Interviewer: Which surface of the target does this nanobody cover?

Designer: A face built from helices and strands on the ribonuclease P protein component from the Parcubacteria group. All the structures and outcomes we discuss are computed, not measured.

Interviewer: The target sequence is: MSPVIARLSGEHNFLNIYRHGRRFKTSVAQLAYLRLKSEPTRVAVVVSKKISNLATKRNLYKRRLWACLRQQRQLLPVKGYNVIITALPAIKNLTYQELNREIEGLIAKLK

The starting nanobody is: QVQLVETGGGLVQPGGSLRLSCTASGFISRLSIMNWVRQAPGKGLEWLSGITVAFGDTYYADSVKGRFTISRDNAKNTLYLQMNSLQPDDTAVYFCAKSDLFLFFGPGDPEGFEYWGQGTQVTVSS

Backbone model:
Amino acid sequence: MSPVIARLSGEHNFLNIYRHGRRFKTSVAQLAYLRLKSEPTRVAVVVSKKISNLATKRNLYKRRLWACLRQQRQLLPVKGYNVIITALPAIKNLTYQELNREIEGLIAKLK
Amino acid sequence: QVQLVETGGGLVQPGGSLRLSCTASGFISRLSIMNWVRQAPGKGLEWLSGITVAFGDTYYADSVKGRFTISRDNAKNTLYLQMNSLQPDDTAVYFCAKSDLFLFFGPGDPEGFEYWGQGTQVTVSS
């Protein structure tokens, strides 16, 4: 298993997740995903301008989310998913431990 | 940078119809939803309807379903709201607004929408 989580990109992939995928929303994040047959799992992290107008702040929240994902890497399915995790404004109120617990719960939804 | 301009508001009698237009300048991504939202005097924002740019899928609030129809002309970069059977309760400022597909999972929180027009007044009275 690669230690690097593959990144999701491409408008077509995002549109396919919207049209054919599944979605879950919590108070701090939204999960959207599409089940694939055998392709590697790929993840995108989206942070809304509503959380901060400052790009440096948005990048900070992105880095925190990616750190949680890497710490939980063993729980992420190696294959079979295109995944989008979207941060909601309440996420800025979480400690790292709380954020890590939220990410664990989101990963558990991948089925 | 996106700018949105609404037109078509005005005074109409109860039971009447109006068609609102919203012309967008700038690039509208296929990862967008275009929305109509209204604000009645002394009330908060009420999301009314949305249409996906990529697919043309439409969504309506229960309060307007069956009376209002959203549509979009890609060539003119223009969003429409056909409003029928208008009643005094429909009196409000009507806004068009752009949101992101992944911040909208059905009726959304209109305060989170990224770009807004200036609004157009609709008044329904005898």

Numbering runs sequentially along each chain, without an antibody scheme. Is binding impaired by changing binder leucine 103 to valine?

Designer: No, predicted binding is preserved. Either side chain at this CDR3 position rests against target Ser48, so that contact seems not to need leucine's extra carbon. The starting sequence remains our working design.

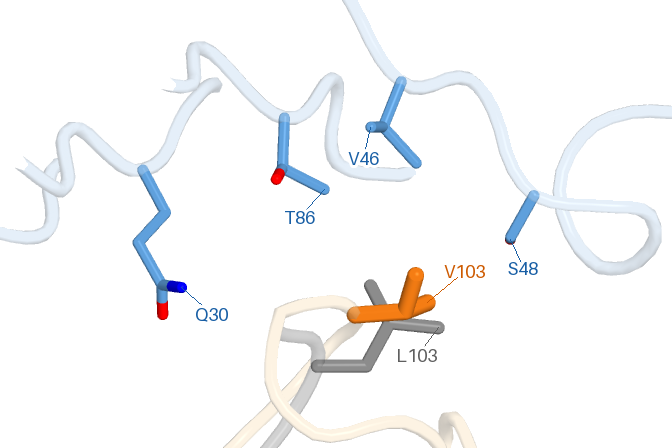
Leucine 103 to valine, with the old side chain gray, the new one orange, and target Gln30, Val46, Ser48 and Thr86 blue. Here and below, any dashes link polar atoms that lie close in one sampled model; the text counts only contacts that most of the models share.

Interviewer: What happens if we go with arginine 30 to glutamine?

Designer: Predicted binding gets weaker. In CDR1, Arg30 forms a salt bridge with target Glu11 and touches target Leu15. Neutral glutamine still reaches Glu11 but loses both the bridge and the Leu15 contact, which may explain the drop. Arginine stays.

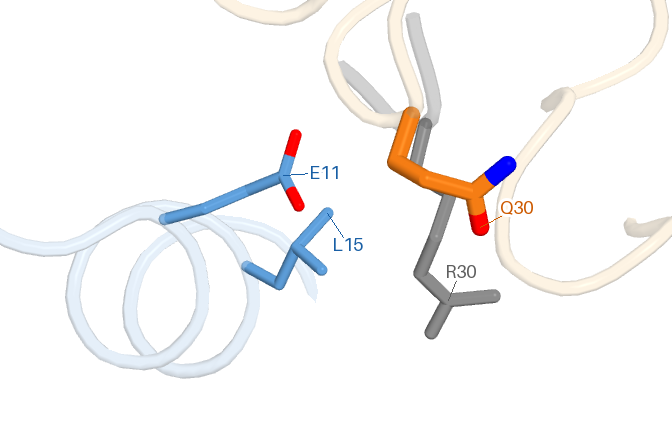
Arginine 30 to glutamine, beside target Glu11 and Leu15.

Interviewer: Classify the mutant combining leucine 31 to arginine, tyrosine 59 to methionine and phenylalanine 102 to glutamine.

Designer: Strongly affinity-reducing in the prediction, with no reliable placement on the target. In the working design, Leu31 and Phe102 cover hydrophobic surface around target Phe14, and Tyr59 hydrogen-bonds to target Tyr18. Polar side chains probably suit that surface poorly, but no single mutation can take the blame.

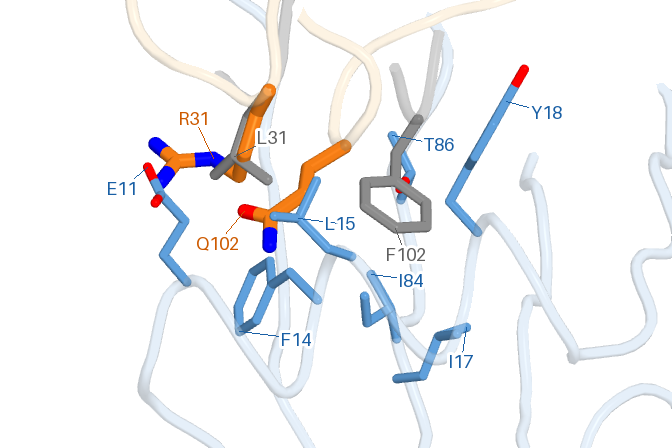
Phenylalanine 102 to glutamine and leucine 31 to arginine, overlaid on the working design's pose near target Phe14, Leu15 and Tyr18.

Interviewer: How does leucine 31 to arginine fare alone?

Designer: It is predicted to fare worse. In CDR1, leucine nestles against target Glu11, Phe14 and Leu15, whereas arginine only grazes Leu15. CDR3 gains polar contacts, but CDR2 lets go of target Tyr18. A charge seems a poor substitute for that packing, even with a glutamate nearby.

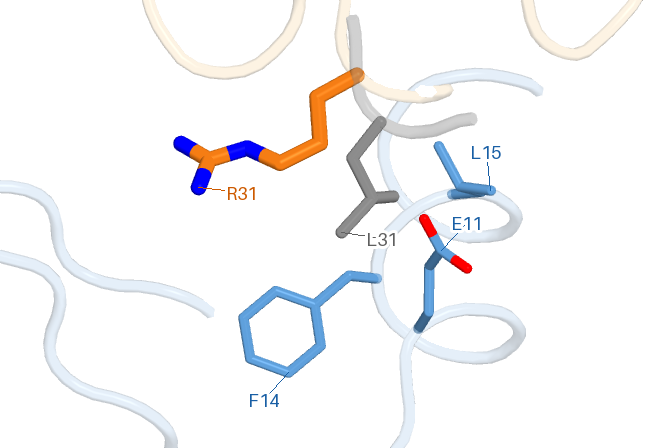
Leucine 31 to arginine, beside target Glu11, Phe14 and Leu15.

Interviewer: Would leucine 31 to asparagine make it bind any differently from the working design?

Designer: Yes, far more weakly by prediction, and without a dependable bound structure. Asparagine is roughly leucine's size but polar, which suggests hydrophobicity matters here. We keep leucine.

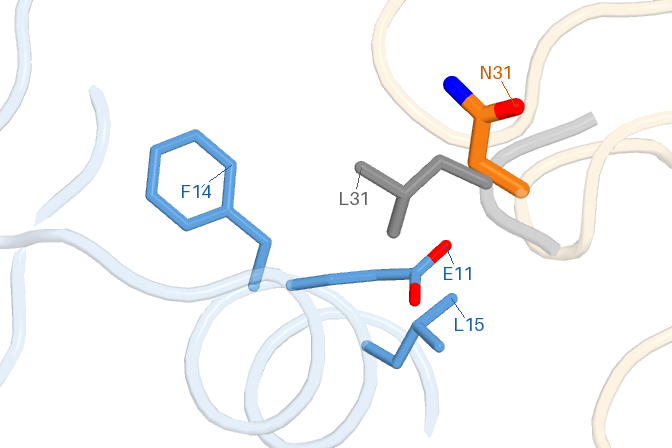
Leucine 31 to asparagine, beside target Glu11, Phe14 and Leu15.

Interviewer: I wonder whether serine 99 to leucine with glutamate 111 to lysine makes a weaker binder.

Designer: Stronger, in fact, according to the prediction. Neither CDR3 position changes its own contacts: 99 has no lasting ones, and 111 just brushes target Lys50. Elsewhere, binder Phe102 reaches target Val46, and binder Phe104 and Phe113 gain backbone hydrogen bonds to target Arg23 and Lys50 respectively, while CDR2 loses target Tyr18. The loop may be settling differently. Both mutations enter the working design.

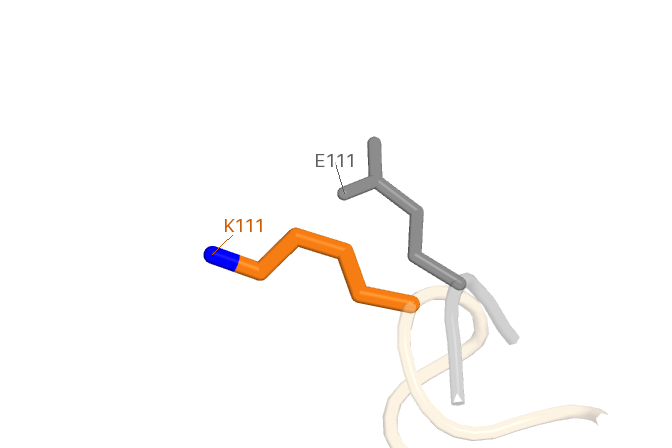
Glutamate 111 to lysine, with no target residue close enough to draw.

Interviewer: Is binding impaired by phenylalanine 102 to valine, phenylalanine 105 to isoleucine and lysine 111 to tryptophan together?

Designer: Yes, modelled binding is impaired. Binder Val102 keeps target Tyr18 but loses Phe14, Val46 and Ile84. Binder Ile105 trades target Arg23 and Phe24 for Gln30. The tryptophan lies against target Lys50, Leu88 and Pro89, apparently without making up for the two missing rings.

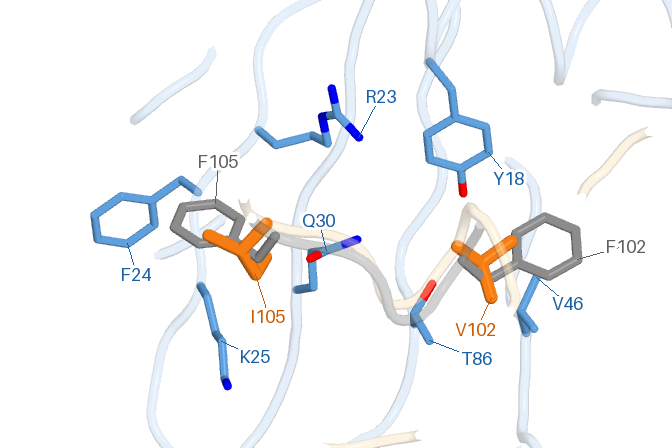
Phenylalanine 102 to valine and phenylalanine 105 to isoleucine, near target Tyr18, Lys25, Gln30 and Val46.

Interviewer: What happens with glycine 112 to tyrosine?

Designer: Predicted binding improves. This CDR3 glycine only skims target Lys50, while tyrosine leans on target Pro89. Aromatic rings often pair well with proline, a plausible source of the gain. We carry it forward.

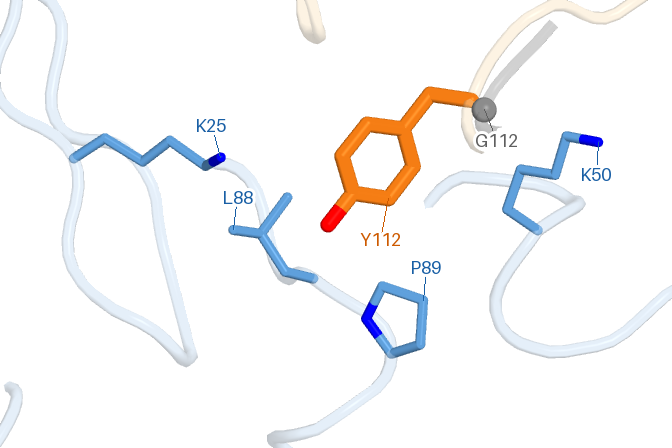
Glycine 112 to tyrosine, near target Lys50, Leu88 and Pro89.

Interviewer: How would you classify phenylalanine 102 to leucine?

Designer: Affinity-reducing, as computed. Leucine retains target Ile84 and the backbone hydrogen bond to target Gln30, but loses Phe14, Tyr18 and Val46. Although CDR2 regains contact with Tyr18, the hollow between helix and strands appears to need the larger, aromatic side chain. Phenylalanine stays.

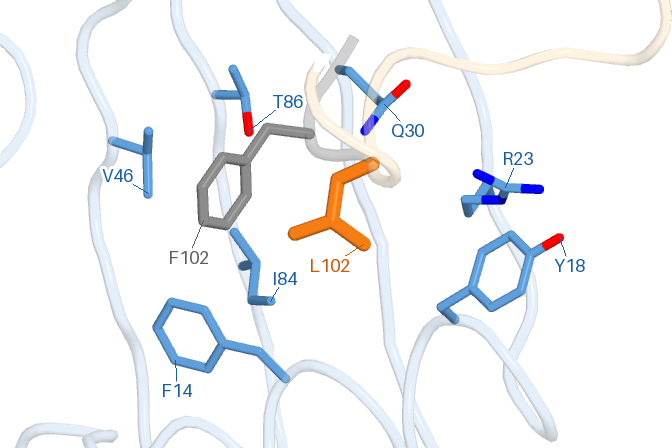
Phenylalanine 102 to leucine, among target Phe14, Tyr18, Val46 and Ile84.

Interviewer: Could you describe how arginine 30 to asparagine, phenylalanine 105 to methionine and proline 107 to isoleucine fare together?

Designer: That mutant is predicted to fare better and becomes the working design. Binder Asn30 gives up the salt bridge, and position 107 has no steady contact either way. Flexible Met105 keeps target Lys25 and Gln30, adding Arg23 and a backbone hydrogen bond to Gln30. Binder Phe102 moves its backbone bond from target Gln30 to Thr86, which binder Leu103 now touches, and binder Phe104 gains target Tyr18 while losing its bond to Arg23. A reseated CDR3 may outweigh the lost bridge, but the credit belongs to the set.

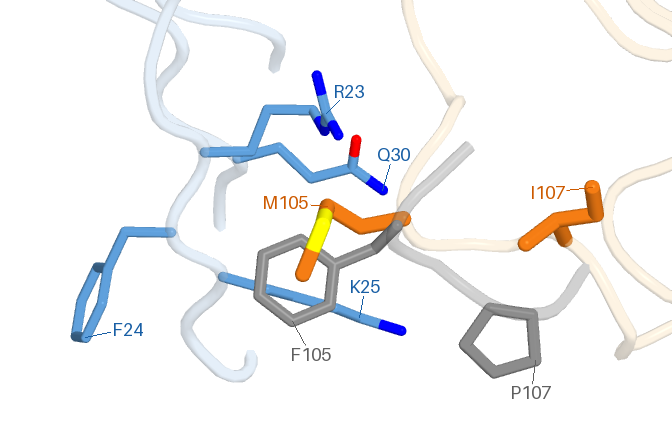
Phenylalanine 105 to methionine and proline 107 to isoleucine, with target Arg23, Phe24, Lys25 and Gln30.

Interviewer: Would methionine 105 to leucine make it bind any differently?

Designer: Essentially no differently, the prediction says. Leucine lies along target Arg23, Phe24 and Lys25 and preserves the backbone bond to target Gln30. Either nonpolar chain seems to suit this strand, and methionine stays.

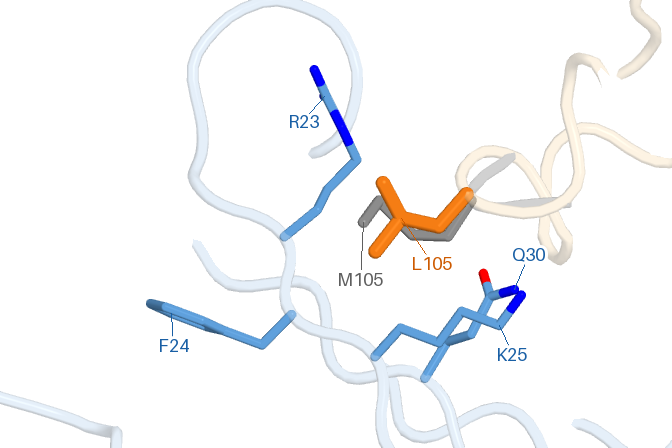
Methionine 105 to leucine, beside target Arg23, Phe24, Lys25 and Gln30.

Interviewer: Might glycine 106 to serine make it a weaker binder?

Designer: No, it is expected to be stronger. Glycine hardly meets target Gln30, whereas serine hydrogen-bonds to it. A small hydroxyl is a natural partner for glutamine and probably accounts for the gain. Ser106 joins the working design.

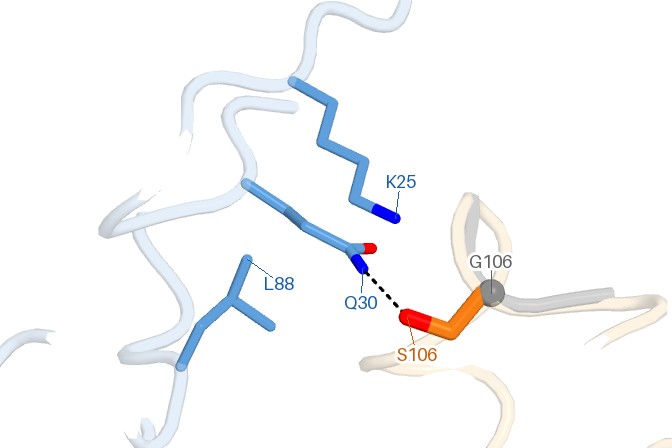
Glycine 106 to serine, near target Lys25, Gln30 and Leu88.

Interviewer: Is binding impaired by leucine 31 to methionine, leucine 101 to tryptophan and phenylalanine 104 to glutamate?

Designer: Yes, severely in the prediction. Binder Met31 leaves target Glu11 and Phe14 for Tyr18, bulky Trp101 extends beyond target Tyr18 to Arg19 and Arg23, and Glu104 loses the old ring's packing against those tyrosine and Arg23 side chains. Binder Phe102 also loses target Phe14 and Ile84, so together the mutations seem to disturb the hydrophobic center.

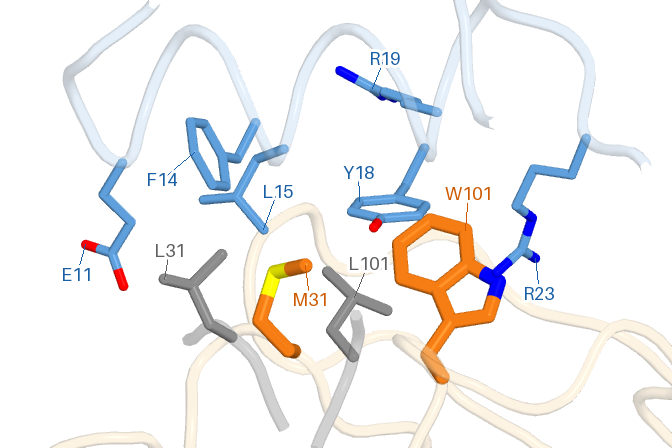
Leucine 31 to methionine and leucine 101 to tryptophan, near target Phe14, Leu15, Tyr18 and Arg19.

Interviewer: What happens with phenylalanine 55 to methionine, leucine 103 to asparagine and glutamate 114 to glutamine?

Designer: Predicted binding gets much weaker, and the complex is too uncertain to read. Beforehand, Phe55 in CDR2 covers target Leu15, Tyr18 and Arg19, binder Leu103 meets target Thr86, and binder Glu114 grazes target Lys50. Lost nonpolar packing is one possible cause.

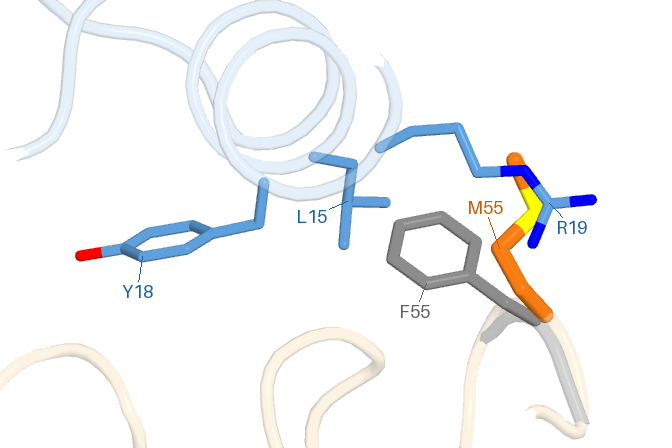
Phenylalanine 55 to methionine, overlaid on the working design's pose beside target Leu15, Tyr18 and Arg19.

Interviewer: Classify phenylalanine 55 to glutamate with serine 106 to asparagine.

Designer: Sharply affinity-reducing, as computed, again with no trustworthy placement. Glutamate would put a charge where the ring covers the target helix, and asparagine may fit target Gln30 less well than serine does. Either could contribute.

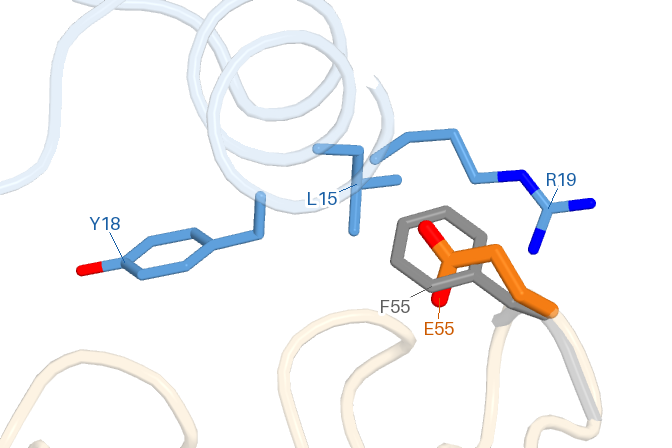
Phenylalanine 55 to glutamate, overlaid on the working design's pose beside target Leu15, Tyr18 and Arg19.

Interviewer: How do methionine 105 to tyrosine, serine 106 to isoleucine and lysine 111 to aspartate fare?

Designer: Far worse, by prediction. The tyrosine adds a hydrogen bond to the backbone of target Arg23, but isoleucine cannot replace serine's bond to target Gln30, and aspartate loses the backbone bond that binder Lys111 now makes to target Lys50. CDR3 also loses its Thr86 contacts on the target and the packing of its Phe104 on target Tyr18, suggesting the loop shifts.

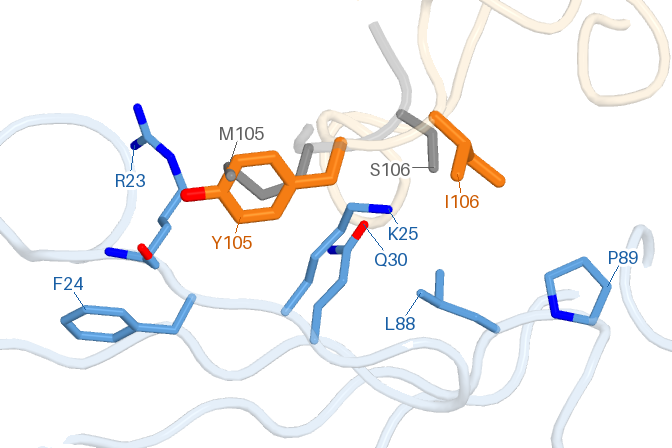
Methionine 105 to tyrosine and serine 106 to isoleucine, near target Arg23, Lys25, Gln30 and Pro89.

Interviewer: Which design comes out best overall?

Designer: The working design that gains Ser106, also carrying Asn30, Leu99, Met105, Ile107, Lys111 and Tyr112. It is predicted to bind far better than the start, with a confidently modelled interface.

Its sequence is: QVQLVETGGGLVQPGGSLRLSCTASGFISNLSIMNWVRQAPGKGLEWLSGITVAFGDTYYADSVKGRFTISRDNAKNTLYLQMNSLQPDDTAVYFCAKLDLFLFMSIGDPKYFEYWGQGTQVTVSS

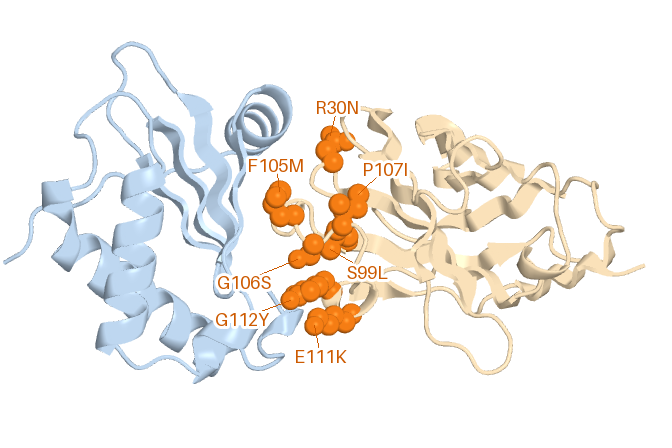
The final complex, with the target pale blue, the binder pale orange and side chains that differ from the start as orange spheres.

Interviewer: So what does this target want from a binder?

Designer: The predictions favor hydrophobic cover for the target helix bearing Phe14, Leu15 and Tyr18. That means binder Leu31, binder Phe102 reaching across to target Val46 and Ile84, and probably binder Phe55 and Phe104, though those two change only in combinations. Along the strands, they favor methionine or leucine at binder position 105 and a small hydrogen-bonding serine at 106, with binder Tyr112 against target Pro89. Backbone hydrogen bonds to target Gln30, Thr86 and Lys50 appear to steady CDR3.

They disfavor polar or charged residues at binder position 31, smaller side chains at 102, and combinations that put acids in place of the rings at 55 or 104 or sacrifice central contacts for new ones at the rim.